# Nanobody replacements at the surface of a DUF4279 domain

The surface covered by the nanobody lay on a DUF4279 domain-containing protein from Pseudomonadota. It consisted mainly of two helix ends and the loops leaving them, with another helix at its edge.

Target sequence: MGALERSVATLRVSGEDLRPEEITALLGASPTYSHTKGDLRVSASGNERRLKFGIWNLSATVTEPEDLNAQVDELLAQLTSDLAVWRELSERYSIDLFCGWFMANSNDGVSIAPGILLALGARGIELDLDIYSPTDD

Starting nanobody: QVQLVESGGGLVRPGGSLRLSCAASGSTISSYPMGWYRQAPGKQRELVARITKNGLTYYADSVKGRFTISRDNAKNAVYLQMNSLKPEDTAVYYCNADKSGIDAETYWGQGTQVTVSS

Here is the predicted structure of the unmutated complex.
Amino acid sequence: MGALERSVATLRVSGEDLRPEEITALLGASPTYSHTKGDLRVSASGNERRLKFGIWNLSATVTEPEDLNAQVDELLAQLTSDLAVWRELSERYSIDLFCGWFMANSNDGVSIAPGILLALGARGIELDLDIYSPTDD
Amino acid sequence: QVQLVESGGGLVRPGGSLRLSCAASGSTISSYPMGWYRQAPGKQRELVARITKNGLTYYADSVKGRFTISRDNAKNAVYLQMNSLKPEDTAVYYCNADKSGIDAETYWGQGTQVTVSS
Repeated sequence: MGALERSVATLRVSGEDLRPEEITALLGASPTYSHTKGDLRVSASGNERRLKFGIWNLSATVTEPEDLNAQVDELLAQLTSDLAVWRELSERYSIDLFCGWFMANSNDGVSIAPGILLALGARGIELDLDIYSPTDD
Repeated sequence: QVQLVESGGGLVRPGGSLRLSCAASGSTISSYPMGWYRQAPGKQRELVARITKNGLTYYADSVKGRFTISRDNAKNAVYLQMNSLKPEDTAVYYCNADKSGIDAETYWGQGTQVTVSS
């Protein structure tokens, strides 16, 4: 069983009434991307729409080959360790770690350390996996 | 190490005001997110307000508009101005200095009692 070719990891906080500056104040780090409900988005075809939810995203450095444990360490090293803050967030917002996993072979794997699993669980962070099969020629 | 000592608590009538102070020693707090928490008898400790090293603030819904957190890094201190106090604000108030990280320790003061009673 081989290692995944590439791993993308993004901590996402979302909610209808989410205000990104409040999330930054709670978590202690600036997001890599954010928007607020009502922000205008224009598609490539020129269509306009107002966004219906607020988003606060913090992305880890992409790894090749995968190193999800390092990505979670990178993210959480920037953020509060106070679990009462994480409980406040999880009661008001959806929190997940979006994992984009890119396979190199038909049978690749990822190991997640017990301490990483505990840290995510204690913070109410759901794993959301989006796994891509090899894009071979 | 950081040591935190709260002061400024006391008895106040509903509608009154108090200003809590948190004096830090041992290390500067300029790089720490700081917070105020409170715990009423029989209840879990709850976050009241938080301020980042760069001055961004967060307030619990129950105190938004009535309480103001501030910091004075030159005096190594954090403050909580509490206006329009209600009986529901009665609690022990704790100052907190937060370190980032998975296993980082946070620092707590001993607490100061605030009682809002007619």

Both chains were numbered sequentially, without an antibody numbering scheme. However credible they may seem, all structures and binding effects described here were computed, not measured.

Initially, the binder's CDR2 lay over target T24, A25 and L26, while CDR3 followed target L76 to S81 and reached R123. From the binder's framework, Y37 hydrogen-bonded to target D82 and K64 formed a salt bridge with target E22. Each design was built on the baseline, the best sequence up to that point, and compared with it. Replacements always refer to the binder.

## S100R/T106Q

Predicted affinity increased with S100R/T106Q, which became the baseline. In CDR3, serine 100 had only rested against target Q78. The longer arginine also reached L79 and hydrogen-bonded to the backbone of G28 and Q78, bridging both target segments. Glutamine 106 bonded to target S81, which threonine had hardly reached. Either replacement could have supplied the gain.

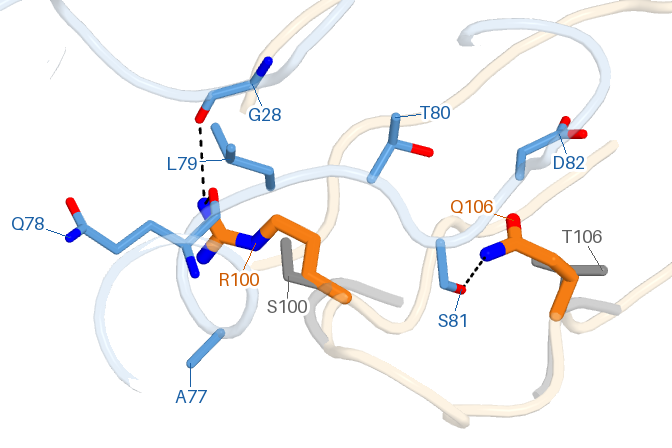
S100R/T106Q near target G28, Q78 and S81, with old side chains in gray, new ones in orange and target residues in blue. Only one of the repeated predictions is pictured each time, with dashes for its possible hydrogen bonds; some don't hold up in repeat predictions, and the text doesn't count them.

## K99W/I102L

K99W/I102L was predicted to destabilize the complex severely. Binder K99 had no lasting contact, whereas I102 lay against target D73 and L76 and bonded to R123 through its backbone. No reliable binding geometry emerged. The bulky tryptophan or leucine's different branching may have disturbed CDR3.

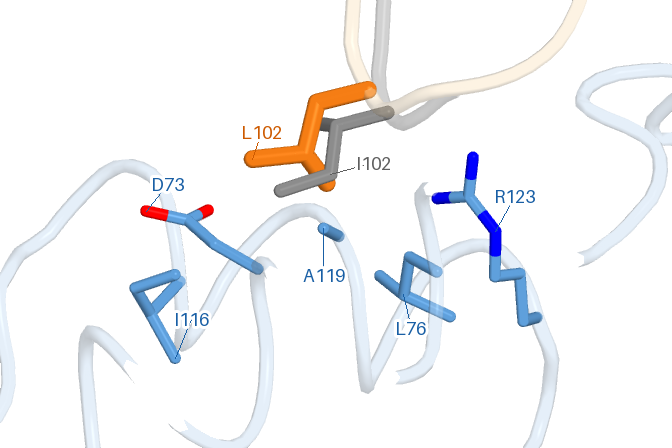
I102L beside target D73, L76, A119 and R123.

## R50N/D98E/R100N

The predicted effect of R50N/D98E/R100N was strongly negative, and the binder could not be placed with confidence. Binder R50 had bonded to the target backbone at A25 and L26, D98 to target T80, and R100 to the backbone at G28 and Q78. Shortening both arginines and lengthening the aspartate probably mismatched these distances.

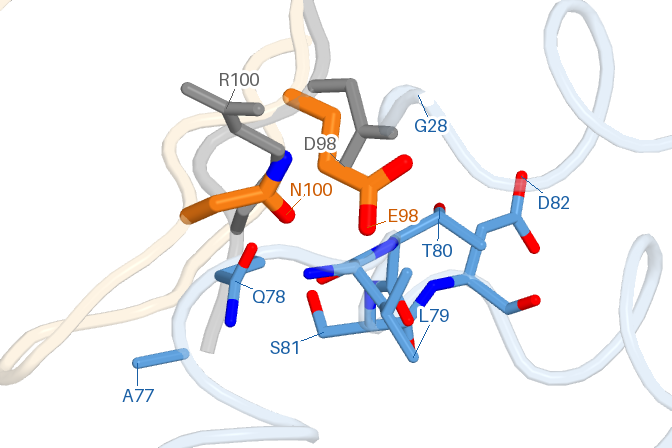
R100N and D98E, laid onto the earlier design's pose, near target G28, Q78 and T80.

## T52I/R100K

T52I/R100K was predicted to boost binding and was carried forward. In CDR2, isoleucine extended threonine's contact with target A25 to T24, while lysine 100 preserved arginine's contacts. The added nonpolar surface at position 52 was therefore the likelier source of the gain, which came although binder Y58 lost its bond to target R92.

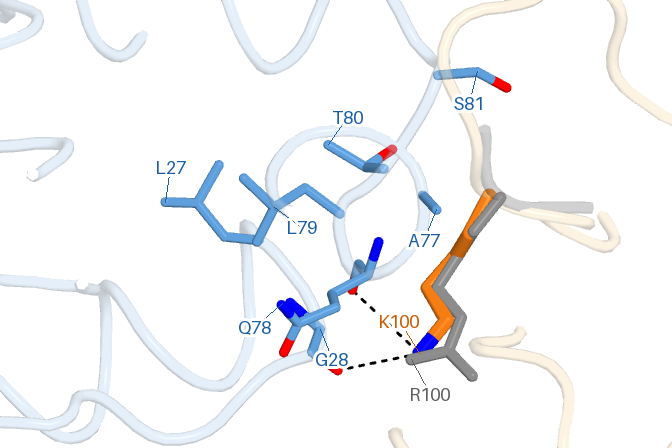
R100K beside target G28, Q78 and L79.

## I52E/G101W

With I52E/G101W, predicted affinity decreased sharply and the docking became uncertain. Glutamate put a charge where isoleucine had covered target T24 and A25. Tryptophan replaced a CDR3 glycine whose backbone bonded directly to that of target L76 and L79, an approach that probably left little room for a side chain.

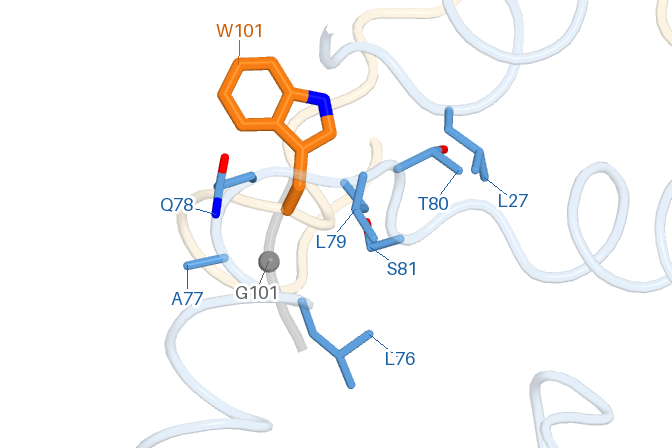
G101W, laid onto the earlier design's pose, near target L76, A77 and L79.

## L56Q/G101M

L56Q/G101M was predicted to diminish binding greatly, leaving no dependable model of the complex. Glutamine made the CDR2 contact with target T24 more polar. Methionine, though slimmer than tryptophan, may still have obstructed the backbone pairing with target L76 and L79.

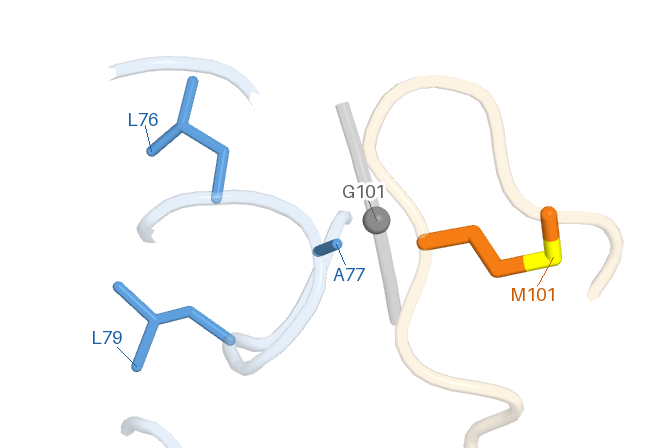
G101M beside target L76, A77 and L79.

## L56F/K100G/Q106I

For L56F/K100G/Q106I, the predicted effect was negative. Phenylalanine broadened the contact at position 56 from target T24 to E21 and A25 as well. However, glycine gave up lysine's bonds to target G28 and Q78 and its packing on Q78 and L79. Isoleucine 106 stayed against target D82 but could not keep the bond to S81. These CDR3 losses apparently outweighed the new contacts.

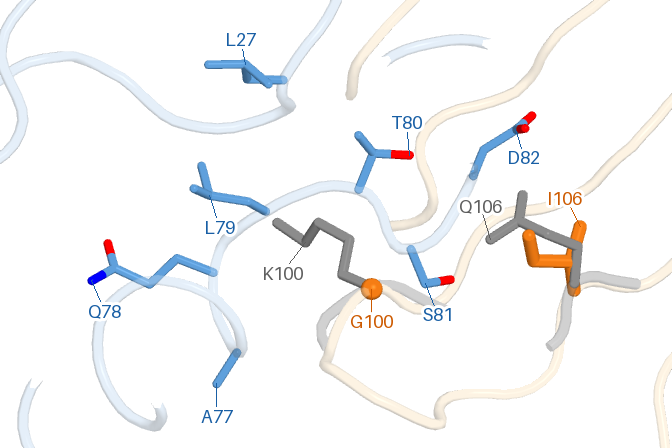
K100G and Q106I near target Q78, L79, S81 and D82.

## R50L/N54H/I102D

A large decrease in predicted affinity followed R50L/N54H/I102D, with no trustworthy placement of the binder. Leucine could not donate R50's hydrogen bonds to target A25 and L26. Aspartate brought a charge where I102 had met nonpolar target L76 and A119. Binder N54 had only grazed target S30, making it the least obvious cause.

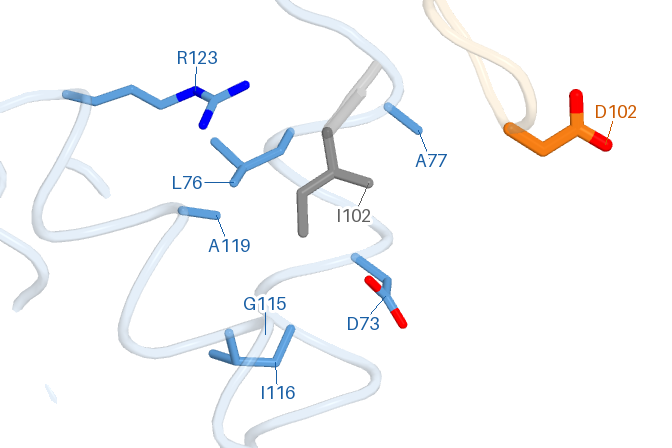
I102D, laid onto the earlier design's pose, among target D73, L76, A119 and R123.

## P33I

P33I alone was predicted to stabilize the complex and gave the next baseline. The CDR1 proline had made no persistent contact, but isoleucine packed against target G28 and T80, apparently filling space between the two loops. Binder R50 gained a bond to target T80, D98 gained one to S81, and I52 reached G28. The improvement came despite lost bonds from binder R50, Y58 and K100 to target A25, E88 and G28, respectively.

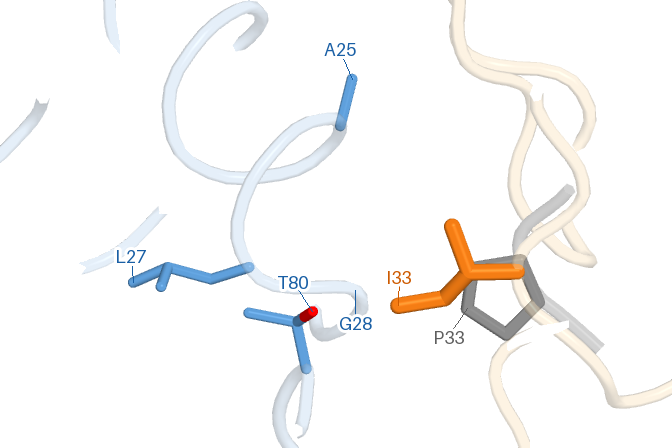
P33I beside target A25, L27, G28 and T80.

## Y58F/K100R

Predicted affinity fell steeply with Y58F/K100R, and no convincing complex was modelled. Binder Y58, in CDR2, had lain against target E22 and L26, and K100 against Q78 and L79. Since an earlier baseline had accommodated arginine 100, suspicion fell on the loss of the tyrosine hydroxyl.

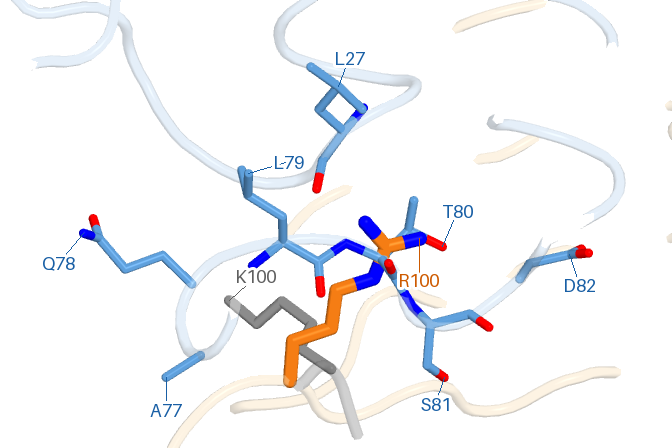
K100R, laid onto the earlier design's pose, near target Q78, L79 and T80.

## Y58F/K100R/E105S

Y58F/K100R/E105S was likewise predicted to diminish binding greatly. Binder E105, in CDR3, had no regular target partner, and removing its charge did not restore a well-defined complex.

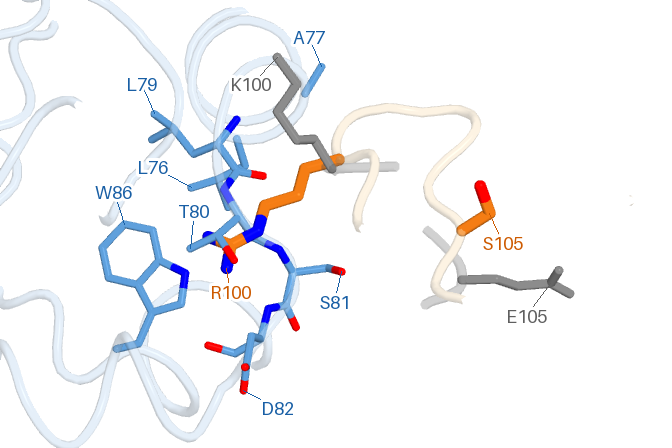
K100R and E105S, laid onto the earlier design's pose, near target L79, S81, D82 and W86.

## L56F/K100E

L56F/K100E had a strongly negative predicted effect. Both positions kept their partners, target E21 and T24 for residue 56 and Q78 and L79 for residue 100, so the contacts did not explain the result. Charge offered one interpretation: backbone carbonyls exposed at a helix end tend to favor a cation and repel glutamate.

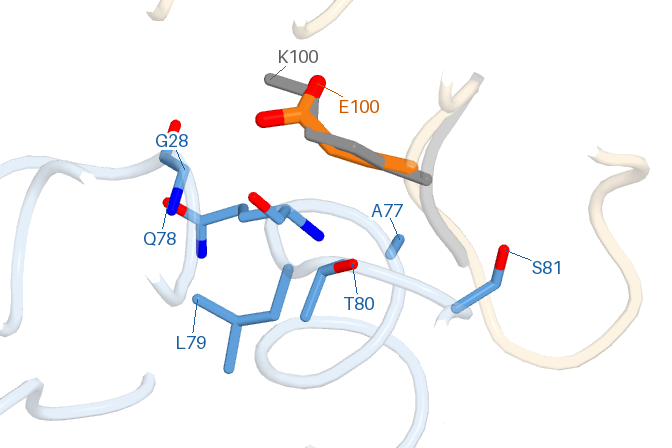
K100E beside target G28, Q78 and L79.

## Y58F

By itself, Y58F was predicted to destabilize the complex severely, and the binder's position again became uncertain. Removing the hydroxyl was thus sufficient to account for both earlier losses involving Y58F. The reason remained unclear, because in this baseline the tyrosine packed against target E22 and L26 without a steady hydrogen bond to the target.

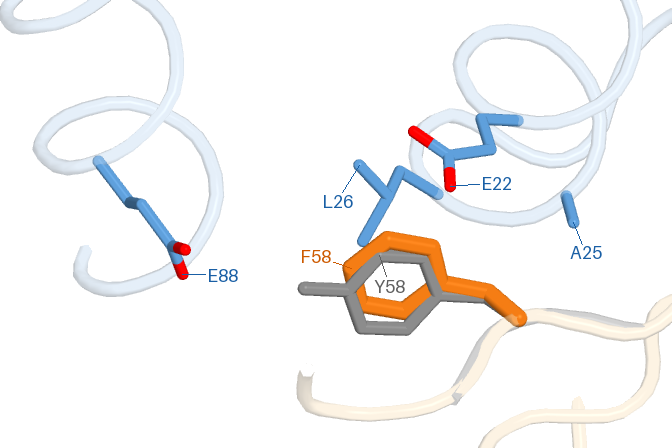
Y58F, laid onto the earlier design's pose, near target E22, A25, L26 and E88.

## G101R

The single replacement G101R decreased predicted affinity drastically and yielded no reliable complex. This isolated the importance of the glycine. Its backbone pairing with target L76 and L79 probably required either the absence of a side chain or a conformation that other residues adopt poorly.

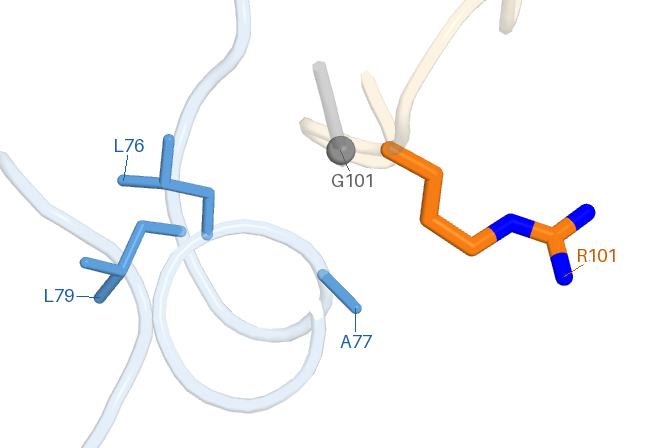
G101R, laid onto the earlier design's pose, beside target L76, A77 and L79.

## Y58F/K100R/D103I

The predicted effect of Y58F/K100R/D103I was also strongly negative, with the docking unresolved. Binder D103 had made no lasting contact from CDR3. Isoleucine there did not compensate for Y58F, which masked any effect of its own.

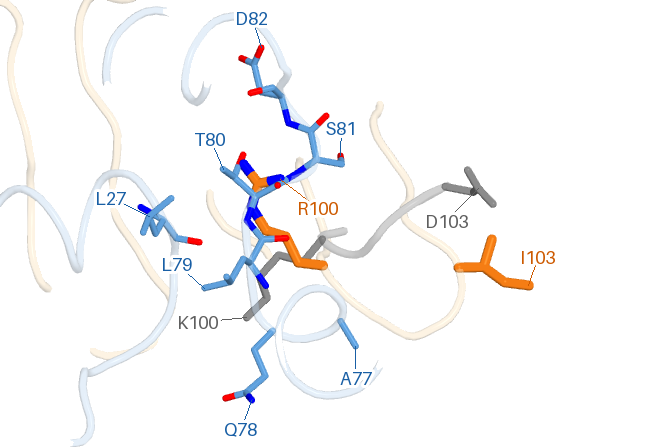
K100R and D103I, laid onto the earlier design's pose, near target Q78, L79 and S81.

## N54E/L56F/K100R

N54E/L56F/K100R increased predicted affinity and became the baseline. Arginine kept lysine's packing on target Q78 and L79 and restored hydrogen bonds to the backbone of G28 and Q78. Phenylalanine added target A25 to leucine's contacts with E21 and T24, while binder I52 let go of A25. Glutamate 54 found no stable partner. No replacement could be credited alone, but the earlier losses involving L56F or K100R now seemed attributable to their companions.

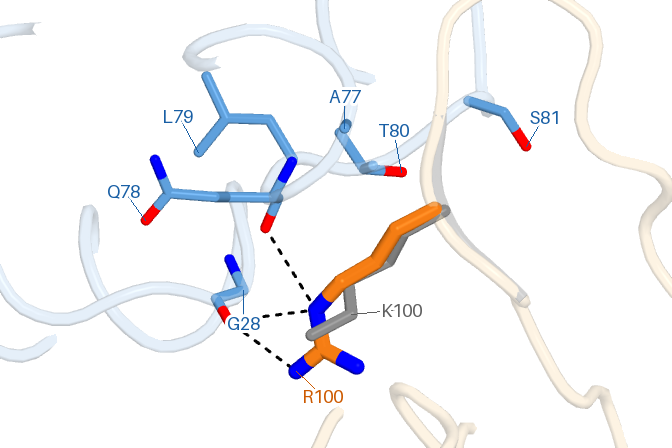
K100R beside target G28, Q78, L79 and T80.

## I33E/G101P/A104L

I33E/G101P/A104L was predicted to diminish binding severely, and no credible arrangement remained. Glutamate replaced the nonpolar contact with target G28 and T80. Proline removed the backbone NH at position 101, where glycine had bonded to target L76, L79 and R123. Leucine added bulk where binder A104's backbone had met target S81.

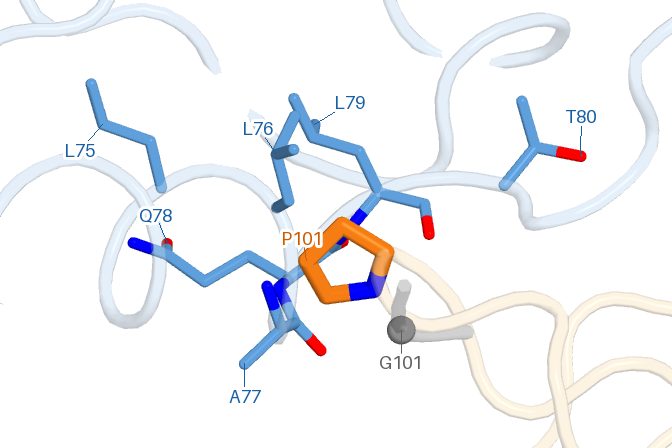
G101P, laid onto the earlier design's pose, near target L76, A77 and L79.

## T57D/G101N

T57D/G101N produced a large decrease in predicted affinity. Residue 57, in CDR2, only skimmed target E21, E22 and A25 before and after, although aspartate added a charge near those glutamates. Asparagine 101 lost glycine's bonds to target L76, L79 and R123, and binder I33 slipped off T80. A few new CDR2 contacts did not make up for this, consistent with a need for close backbone approach at position 101.

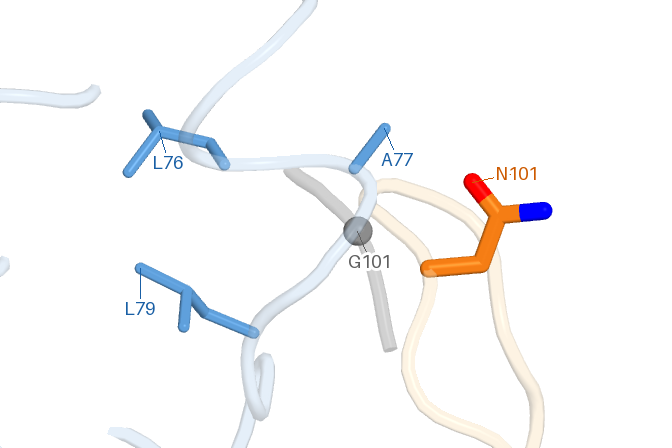
G101N beside target L76, A77 and L79.

## The final design and the target's preferences

The best design carried P33I/T52I/N54E/L56F/S100R/T106Q. Its predicted affinity was greatly increased over the start, and its interface was modelled with confidence.

Final nanobody: QVQLVESGGGLVRPGGSLRLSCAASGSTISSYIMGWYRQAPGKQRELVARIIKEGFTYYADSVKGRFTISRDNAKNAVYLQMNSLKPEDTAVYYCNADKRGIDAEQYWGQGTQVTVSS

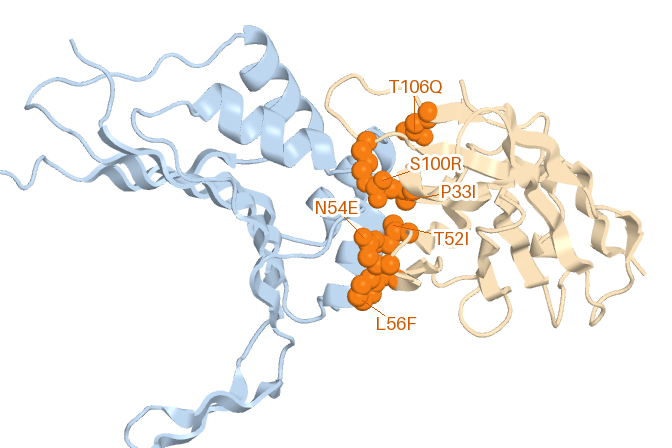
The whole final complex, with the target in pale blue, the binder in pale orange and side chains that differ from the start as orange spheres.

The predictions favored a binder that paired closely with the target's backbone at L76 and L79. This called for glycine at binder position 101, preceded by a long, positive side chain, arginine or lysine, reaching toward target G28 and Q78. They also favored nonpolar packing: isoleucine 33 against target G28 and T80 and, with less direct evidence, isoleucine 52 and phenylalanine 56 over the target's E21–A25 stretch. Binder position 58 needed to keep its tyrosine.

The remaining support came from binder R50 bonding to target L26 and T80, D98 to T80 and S81, and A104's backbone to S81. Binder I102 packed against target L76 and A119, Y37 and Q106 met D82, and K64 paired with E22. None of these residues was tested alone.

The predictions argued most clearly against a side chain at binder position 101 and against phenylalanine at 58. Combined replacements also cautioned against shortening residue 100, replacing R50, or placing acidic residues at 33, 52, 100 or 102.